This site asks a binder to satisfy two kinds of chemistry at once. Its aromatic and aliphatic side chains offer hydrophobic packing, but among them lie polar and charged groups that are costly to bury without a partner. The target is protein-S-isoprenylcysteine O-methyltransferase Ste14 from Pseudonocardia, and the binder is a helical miniprotein of 71 residues. All structures and outcomes here are model predictions, and none comes from an experiment.

Target sequence: MTTADRAARLANTVLTVATIPLLHRMRNDLDRNGTLRRGTQMMMWAAYATFGVLLTDSLARHRDVPTGRRVAGYAVAAAGTALAGACMTPFASPQQLNGGETGELITGGIYNYSRNPQYTGFVAATAGLAAARDSPRAALLAIELAVVVRAWAAVEERHLQRQFGTAYGRLCGRVPRWIGVRS

Starting binder sequence: SALEALEAIDKAMKKRLKKLRKKIKKLEAKGKDDDRDEIDNLLLAYIQTMGTQQFVQILVGQAEFEEAAAQ

Predicted structure:
Amino acid sequence: MTTADRAARLANTVLTVATIPLLHRMRNDLDRNGTLRRGTQMMMWAAYATFGVLLTDSLARHRDVPTGRRVAGYAVAAAGTALAGACMTPFASPQQLNGGETGELITGGIYNYSRNPQYTGFVAATAGLAAARDSPRAALLAIELAVVVRAWAAVEERHLQRQFGTAYGRLCGRVPRWIGVRS
Amino acid sequence: SALEALEAIDKAMKKRLKKLRKKIKKLEAKGKDDDRDEIDNLLLAYIQTMGTQQFVQILVGQAEFEEAAAQ
Repeated sequence: MTTADRAARLANTVLTVATIPLLHRMRNDLDRNGTLRRGTQMMMWAAYATFGVLLTDSLARHRDVPTGRRVAGYAVAAAGTALAGACMTPFASPQQLNGGETGELITGGIYNYSRNPQYTGFVAATAGLAAARDSPRAALLAIELAVVVRAWAAVEERHLQRQFGTAYGRLCGRVPRWIGVRS
Repeated sequence: SALEALEAIDKAMKKRLKKLRKKIKKLEAKGKDDDRDEIDNLLLAYIQTMGTQQFVQILVGQAEFEEAAAQ
């Protein structure tokens, strides 16, 4: 294992460990203020930026993979990226705005299949890239991302449960956390 | 500036979250079975708006970092 590989693994470990206090700080901010403090916002940015650097570095090394795996991996990555991007666009806002007084704010189709489609998208994108490039470091980042987003989803779900109680509980029985069909 | 624009978007999204919360609580208090699908859809809109606001807050953090670094 090279010096560069050790540095990347150490940076990965530091990032993972640092997300624990960040998640705790986010939970406290939501509990006290209903919103994140500026310091927390900057810490979130730093965590995302570090992950992006580590992911980019992990993908710089090319390995020969069968064409089928390369195509499938990039297809999954493209789909995951598109899902995450769609969740961050105003497409659901126009549908919500056009739905009248009570229906104006009714969600678009993506959120009928998942309470957390953006996080599903990020994990799928990272995993697809790891597969397409045969990158063990990117695969580790995908696993770490899945763990972190599950923890983040729990913080958000706790907030929603506190806000909406029984209504949120009913929704959870009908709409899957990650992927599925609304019942 | 970019920071001012992002802060305005963040504020607008917080206002929208408050509006959605009020609509959901109003319908839940009425207790009509006909409103259950609408409550579910409003909750999903709330979740979507909350998730999008999180990314706007990341961008605010980036803009603040860049302004601090330029000083």

Each trial mutates the parent sequence, meaning the best design so far, and is judged against it. Mutations are always in the binder.

## Trial 1

In helix 2, the binder's Q54 lies against target M44 and hydrogen-bonds to target Y119. What does Q54→S do?

Result: Predicted affinity is essentially unchanged, and the parent sequence stays. The shorter serine only grazes target M44, Y119, W152 and E156, which suggests that the glutamine's interactions bring little net benefit here.

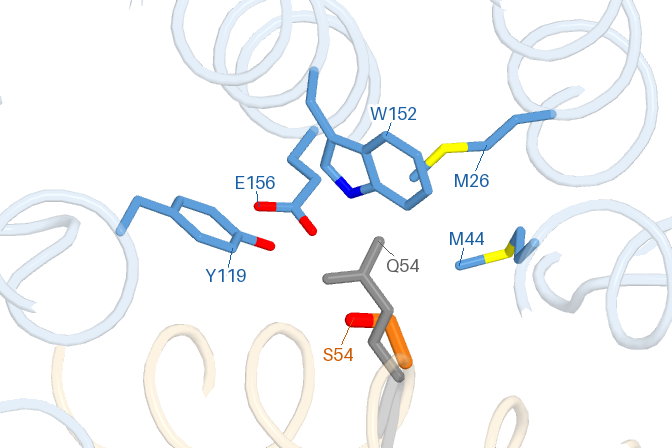
Q54→S near target M44, Y119, W152 and E156, with the old side chain gray, the new one orange and target residues blue. The close-ups each come from a single predicted structure, whose polar contacts are dashed; the text counts only contacts that most of the models share.

## Trial 2

What happens with two new tyrosines, K23→Y in helix 1 and N41→Y in helix 2?

Result: The variant is a far poorer predicted binder and is dropped. The binder shifts position. Residue 23 leaves the edge of target T102 for target R63 and P136, while residue 41 trades its hydrogen bond to target R182 for packing against target A8, R9 and R137. Binder D37 also loses its salt bridge to target R174. Neither mutation can be blamed alone.

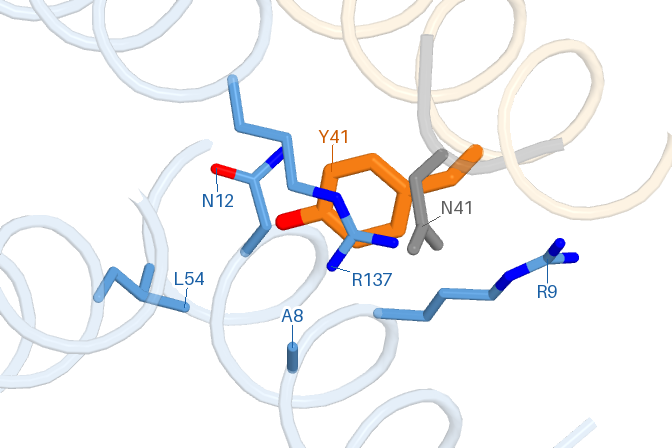
N41→Y near target A8, R9 and R137, with the old binder superimposed on the new pose.

## Trial 3

The binder's L42, in helix 2, makes no consistent contact with the target. Does L42→F matter?

Result: Predicted affinity decreases sharply, so leucine stays. The variant cannot be placed on the target with confidence, and the contacts do not explain why.

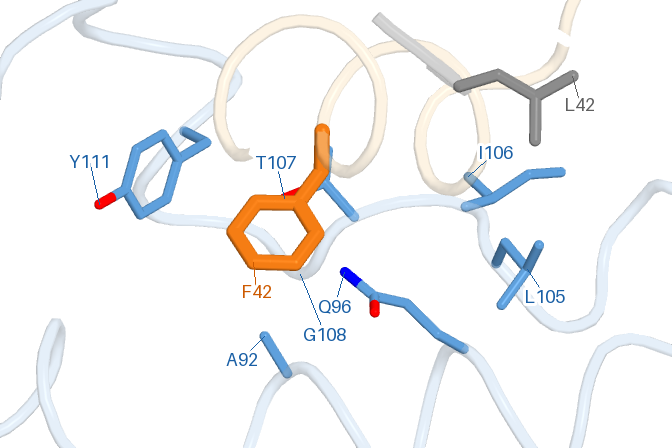
L42→F superimposed on the earlier pose, near target A92, I106 and Y111.

## Trial 4

How does Q54→I, which puts a hydrophobic side chain beside target M44, fare?

Result: This is a much poorer predicted binder, and glutamine is retained. No reliable binding arrangement emerges. Serine also gives up the hydrogen bond to target Y119 without penalty, so isoleucine's branched shape or nonpolar character is a likelier cause than that loss.

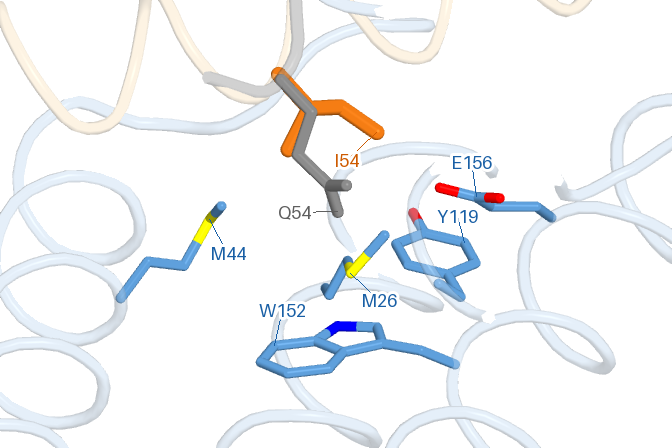
Q54→I superimposed on the earlier pose, near target M44, Y119, W152 and E156.

## Trial 5

The binder's Q53, in helix 2, just brushes T35 in a target loop. What is the effect of Q53→R?

Result: Predicted affinity increases, and the variant becomes the parent sequence. Arginine hydrogen-bonds to target T35, plausibly because its longer side chain brings a donor within reach. A salt bridge also appears between binder K23 and target E101, so the benefit may not be wholly local.

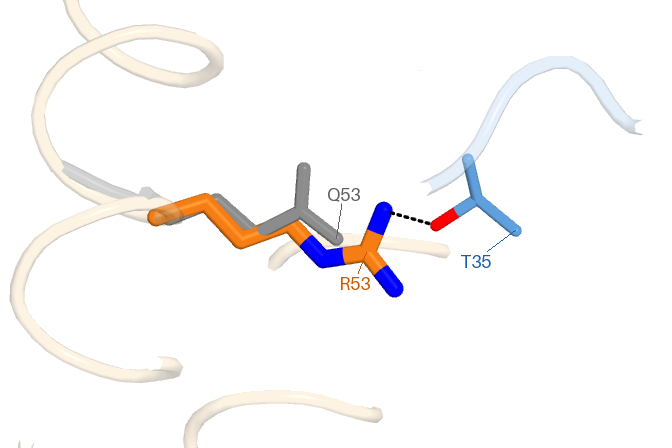
Q53→R beside target T35.

## Trial 6

What comes of I47→M, which swaps a branched side chain in helix 2 for a flexible one?

Result: The two are comparable predicted binders, and isoleucine stays. Methionine keeps the packing against target Y111, R115 and L160 and also reaches target Y168. This patch seems to accept either hydrophobic shape.

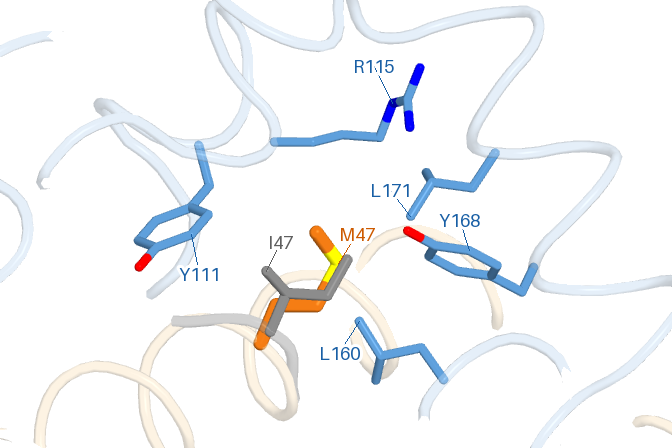
I47→M among target Y111, R115, L160 and Y168.

## Trial 7

Late in helix 2, the binder's G61 has only glancing contact with target M42. What does G61→N change?

Result: The variant is a better predicted binder and is carried forward. Asparagine rests against target M42 and W45. Elsewhere, binder F55 gains target Y48 and Y119, although other contacts go, including the salt bridge from binder E7 to target R38. A side chain here probably covers surface that glycine leaves bare, and may also steady the helix.

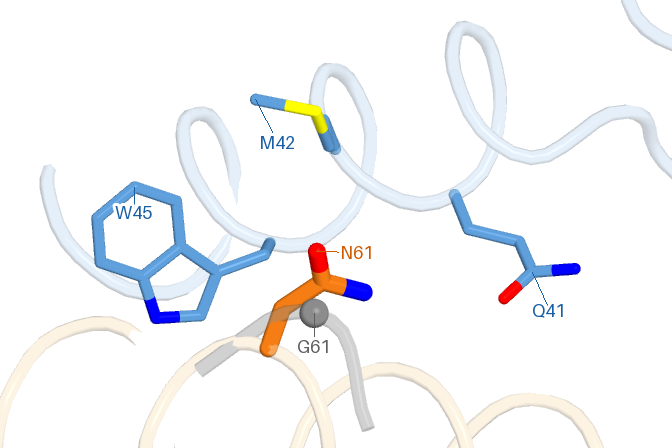
G61→N beside target Q41, M42 and W45.

## Trial 8

Binder positions 58 and 61 both face target W45. How do I58→M and N61→I perform together?

Result: Predicted affinity holds level, and the pair is not adopted. Methionine keeps the contacts with target M44, W45 and Y48, while isoleucine at 61 adds target Q41 to M42 and W45. Binder F55, however, loses target Y48, Q118 and Y119, so gains and losses may cancel.

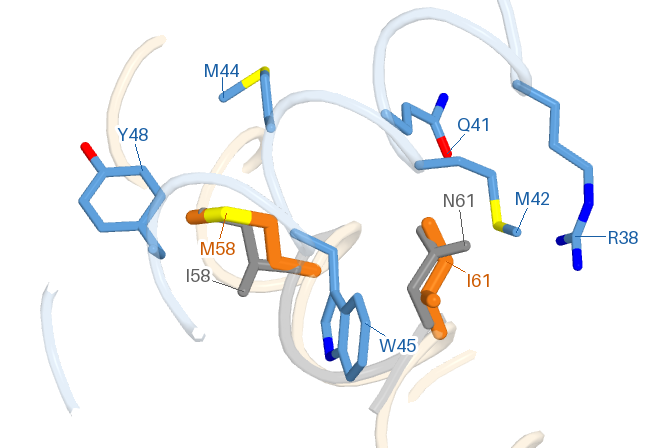
I58→M and N61→I against target Q41, M42, M44, W45 and Y48.

## Trial 9

D34→E lengthens an acidic side chain in helix 2. What follows?

Result: There is no appreciable change in predicted affinity, and aspartate stays. Neither residue engages the target steadily, and the charge is the same.

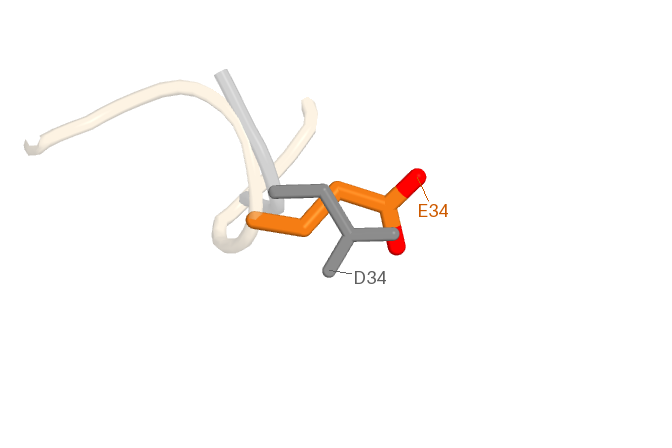
D34→E, with no target residue near enough to draw.

## Trial 10

The binder's M50, midway along helix 2, lies against target E156 and L160. How does the site respond to M50→F?

Result: Predicted affinity decreases greatly, so methionine remains. The ring still touches target E156 but leaves L160 for target L30 and H159, and binder Q54 loses a hydrogen bond to target W152. Despite new contacts elsewhere, a rigid ring appears to fit this space less well than a flexible chain.

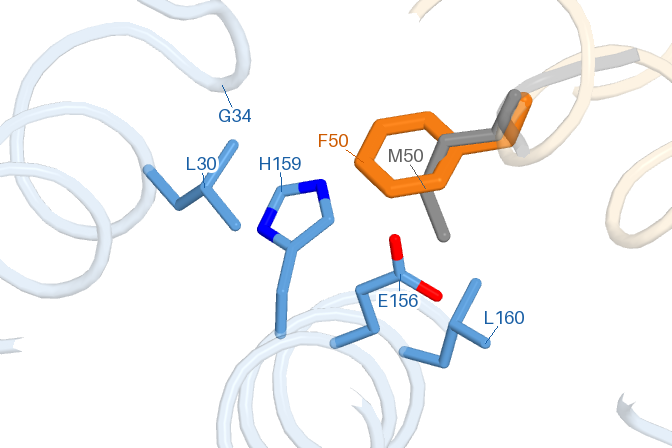
M50→F among target L30, E156, H159 and L160.

## Trial 11

What happens when G51→Q is combined with N61→I, both in helix 2?

Result: The pair gives a better predicted binder, which becomes the parent sequence. Glycine 51 offers only a backbone hydrogen bond to target Q118. Glutamine, whose amide both donates and accepts, hydrogen-bonds to target Y111, N116 and E156 and lies against target Y119. Isoleucine at 61 again adds target Q41. The polar network is a plausible source of the gain, given the level outcome of trial 8, but neither mutation is tested alone.

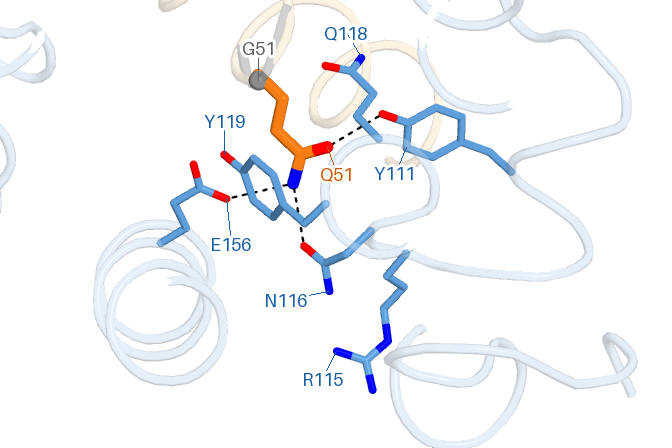
G51→Q among target Y111, N116, Q118, Y119 and E156.

## Trial 12

The binder's Q54 now touches target L36 and hydrogen-bonds to target W152 and E156. What does Q54→M do?

Result: Predicted affinity is about the same, and glutamine stays. Methionine replaces the hydrogen bonds with packing against target M26, L36 and W152. With both serine and methionine tolerated, isoleucine's problem is probably its branching next to the backbone, although the parent sequence has changed since those earlier trials.

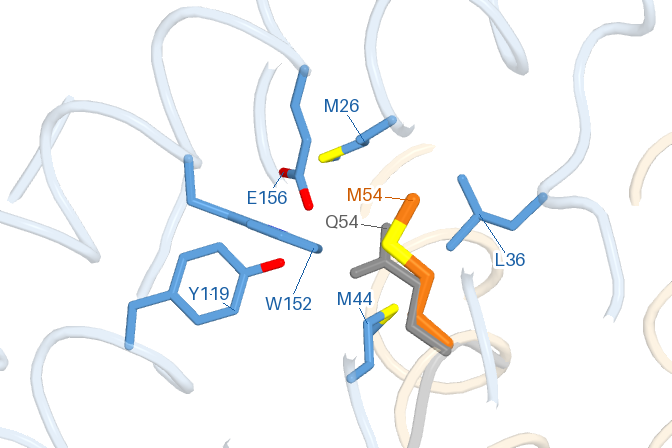
Q54→M near target M26, L36, W152 and E156.

## Trial 13

The binder's R36, in helix 2, sits near another positive charge, target R170. What is the effect of R36→E?

Result: The charge reversal yields a similar predicted binder and is not kept. Glutamate removes the like-charge pairing and forms a salt bridge with target R174, but binder E28 loses its bridge to target R170. One ion pair may simply replace another.

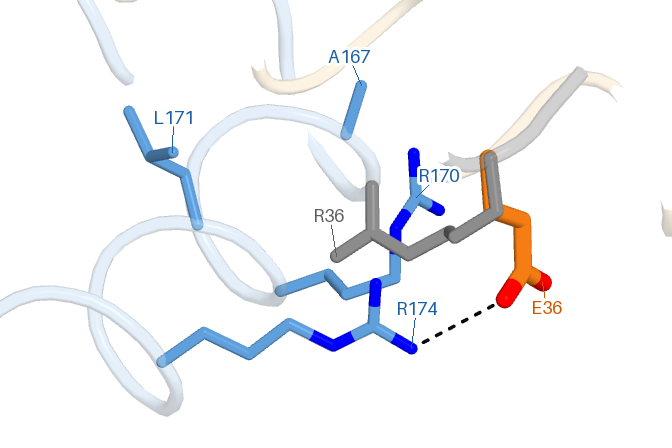
R36→E near target R170 and R174.

## Trial 14

I24→V and E28→A shorten two side chains in helix 1. How does the design respond?

Result: Predicted affinity hardly moves, and the parent sequence stands. Valine still meets target F164, whereas alanine loses the salt bridge to target R170 and scarcely reaches target A167. New contacts, from binder R16 to the backbone of target E104 and from binder K25 to target Q163, may compensate.

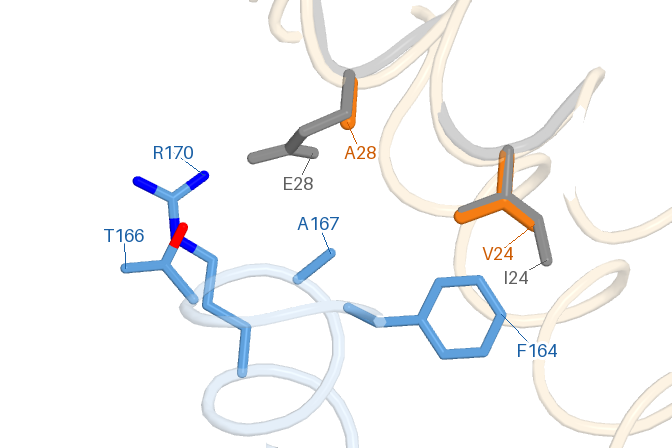
I24→V and E28→A near target F164, A167 and R170.

## Trial 15

In helix 2, the binder's T49 rests on F91 in a target loop. Does T49→I make a difference?

Result: It is neither a better nor a poorer predicted binder, so threonine stays. Isoleucine keeps target F91 and adds target I106, but binder R16 loses its own contact with I106. That surface may merely change partners.

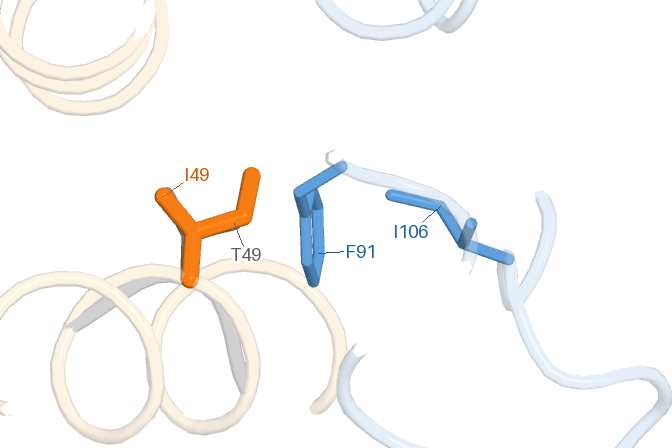
T49→I beside target F91 and I106.

## Trial 16

What does I58→M do on its own in the current parent sequence?

Result: Predicted affinity stays much as it is, and isoleucine is retained. Methionine keeps target W45 and Y48 while losing target M44. Either hydrophobic side chain seems adequate against these aromatic rings.

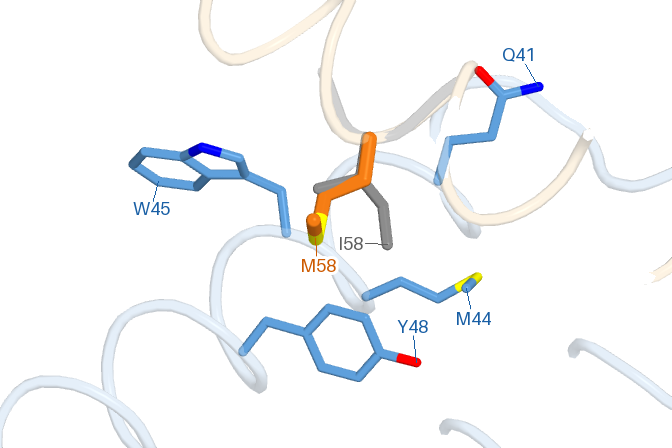
I58→M near target M44, W45 and Y48.

## Trial 17

The binder's L43, in helix 2, nestles among target F164, A167 and L171. How does L43→Y fare?

Result: Predicted affinity decreases, and leucine stays. Tyrosine keeps target F164 and L171 but exchanges A167 for Y168. Binder K25, D37 and Q51 lose their polar links to target Q163, R174 and Y111, respectively, suggesting that the larger ring disturbs how the helices sit.

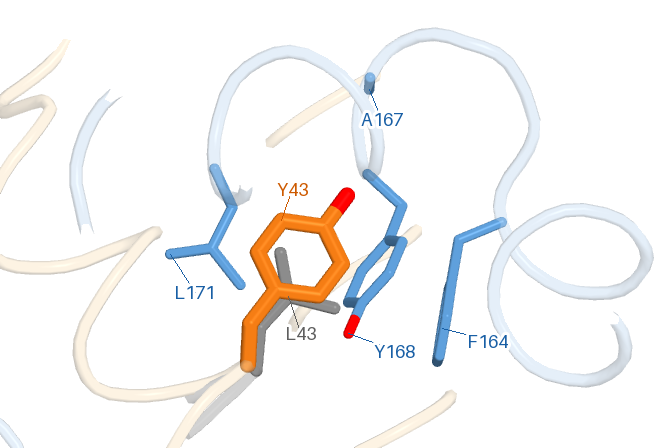
L43→Y among target F164, A167, Y168 and L171.

## What the target wants

The best design overall comes from trial 11 and is a far better predicted binder than the start, with a confidently modelled interface. It carries G51→Q, Q53→R and G61→I, the last by way of asparagine.

Final binder sequence: SALEALEAIDKAMKKRLKKLRKKIKKLEAKGKDDDRDEIDNLLLAYIQTMQTRQFVQILVIQAEFEEAAAQ

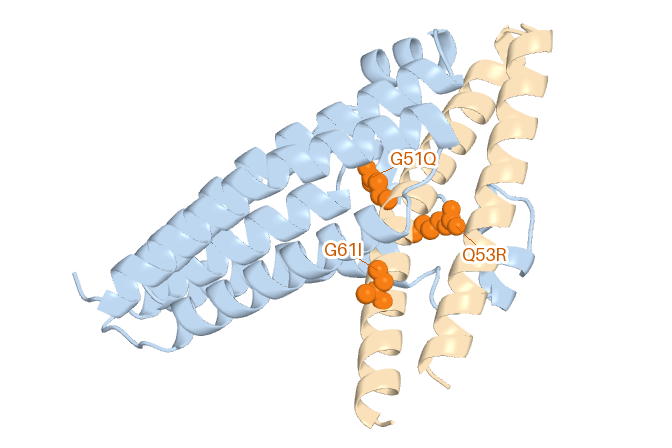
The final complex, with the target pale blue, the binder pale orange and side chains that differ from the start as orange spheres.

The predictions favor an interface carried mainly by helix 2. Binder L43, L44, Y46, I47 and M50 cover the hydrophobic surface around target Y111, L160, F164 and L171. Further along, binder F55, I58, I61 and F65 cover the region around target M42, W45 and Y48. Binder positions 47 and 58 accept isoleucine or methionine, and position 61 does better with a side chain than with glycine.

Between these patches, the favored design pairs binder Q51 with the polar groups of target Y111, N116 and E156, a gain seen only together with binder I61. Arginine is preferred to glutamine at binder position 53, although its bond to target T35 is not among the final contacts. Binder D37 and D40 supply acidic partners for target R174, but another acid at position 36 brings no predicted gain.

The predictions argue against phenylalanine at binder positions 42 and 50, tyrosine at 43, the tyrosine pair at 23 and 41, and isoleucine at 54, where glutamine, serine and methionine all serve. Every variant that introduces an aromatic ring is a poorer predicted binder, so at the packed positions 43 and 50 the favored side chains are hydrophobic and moderate in size.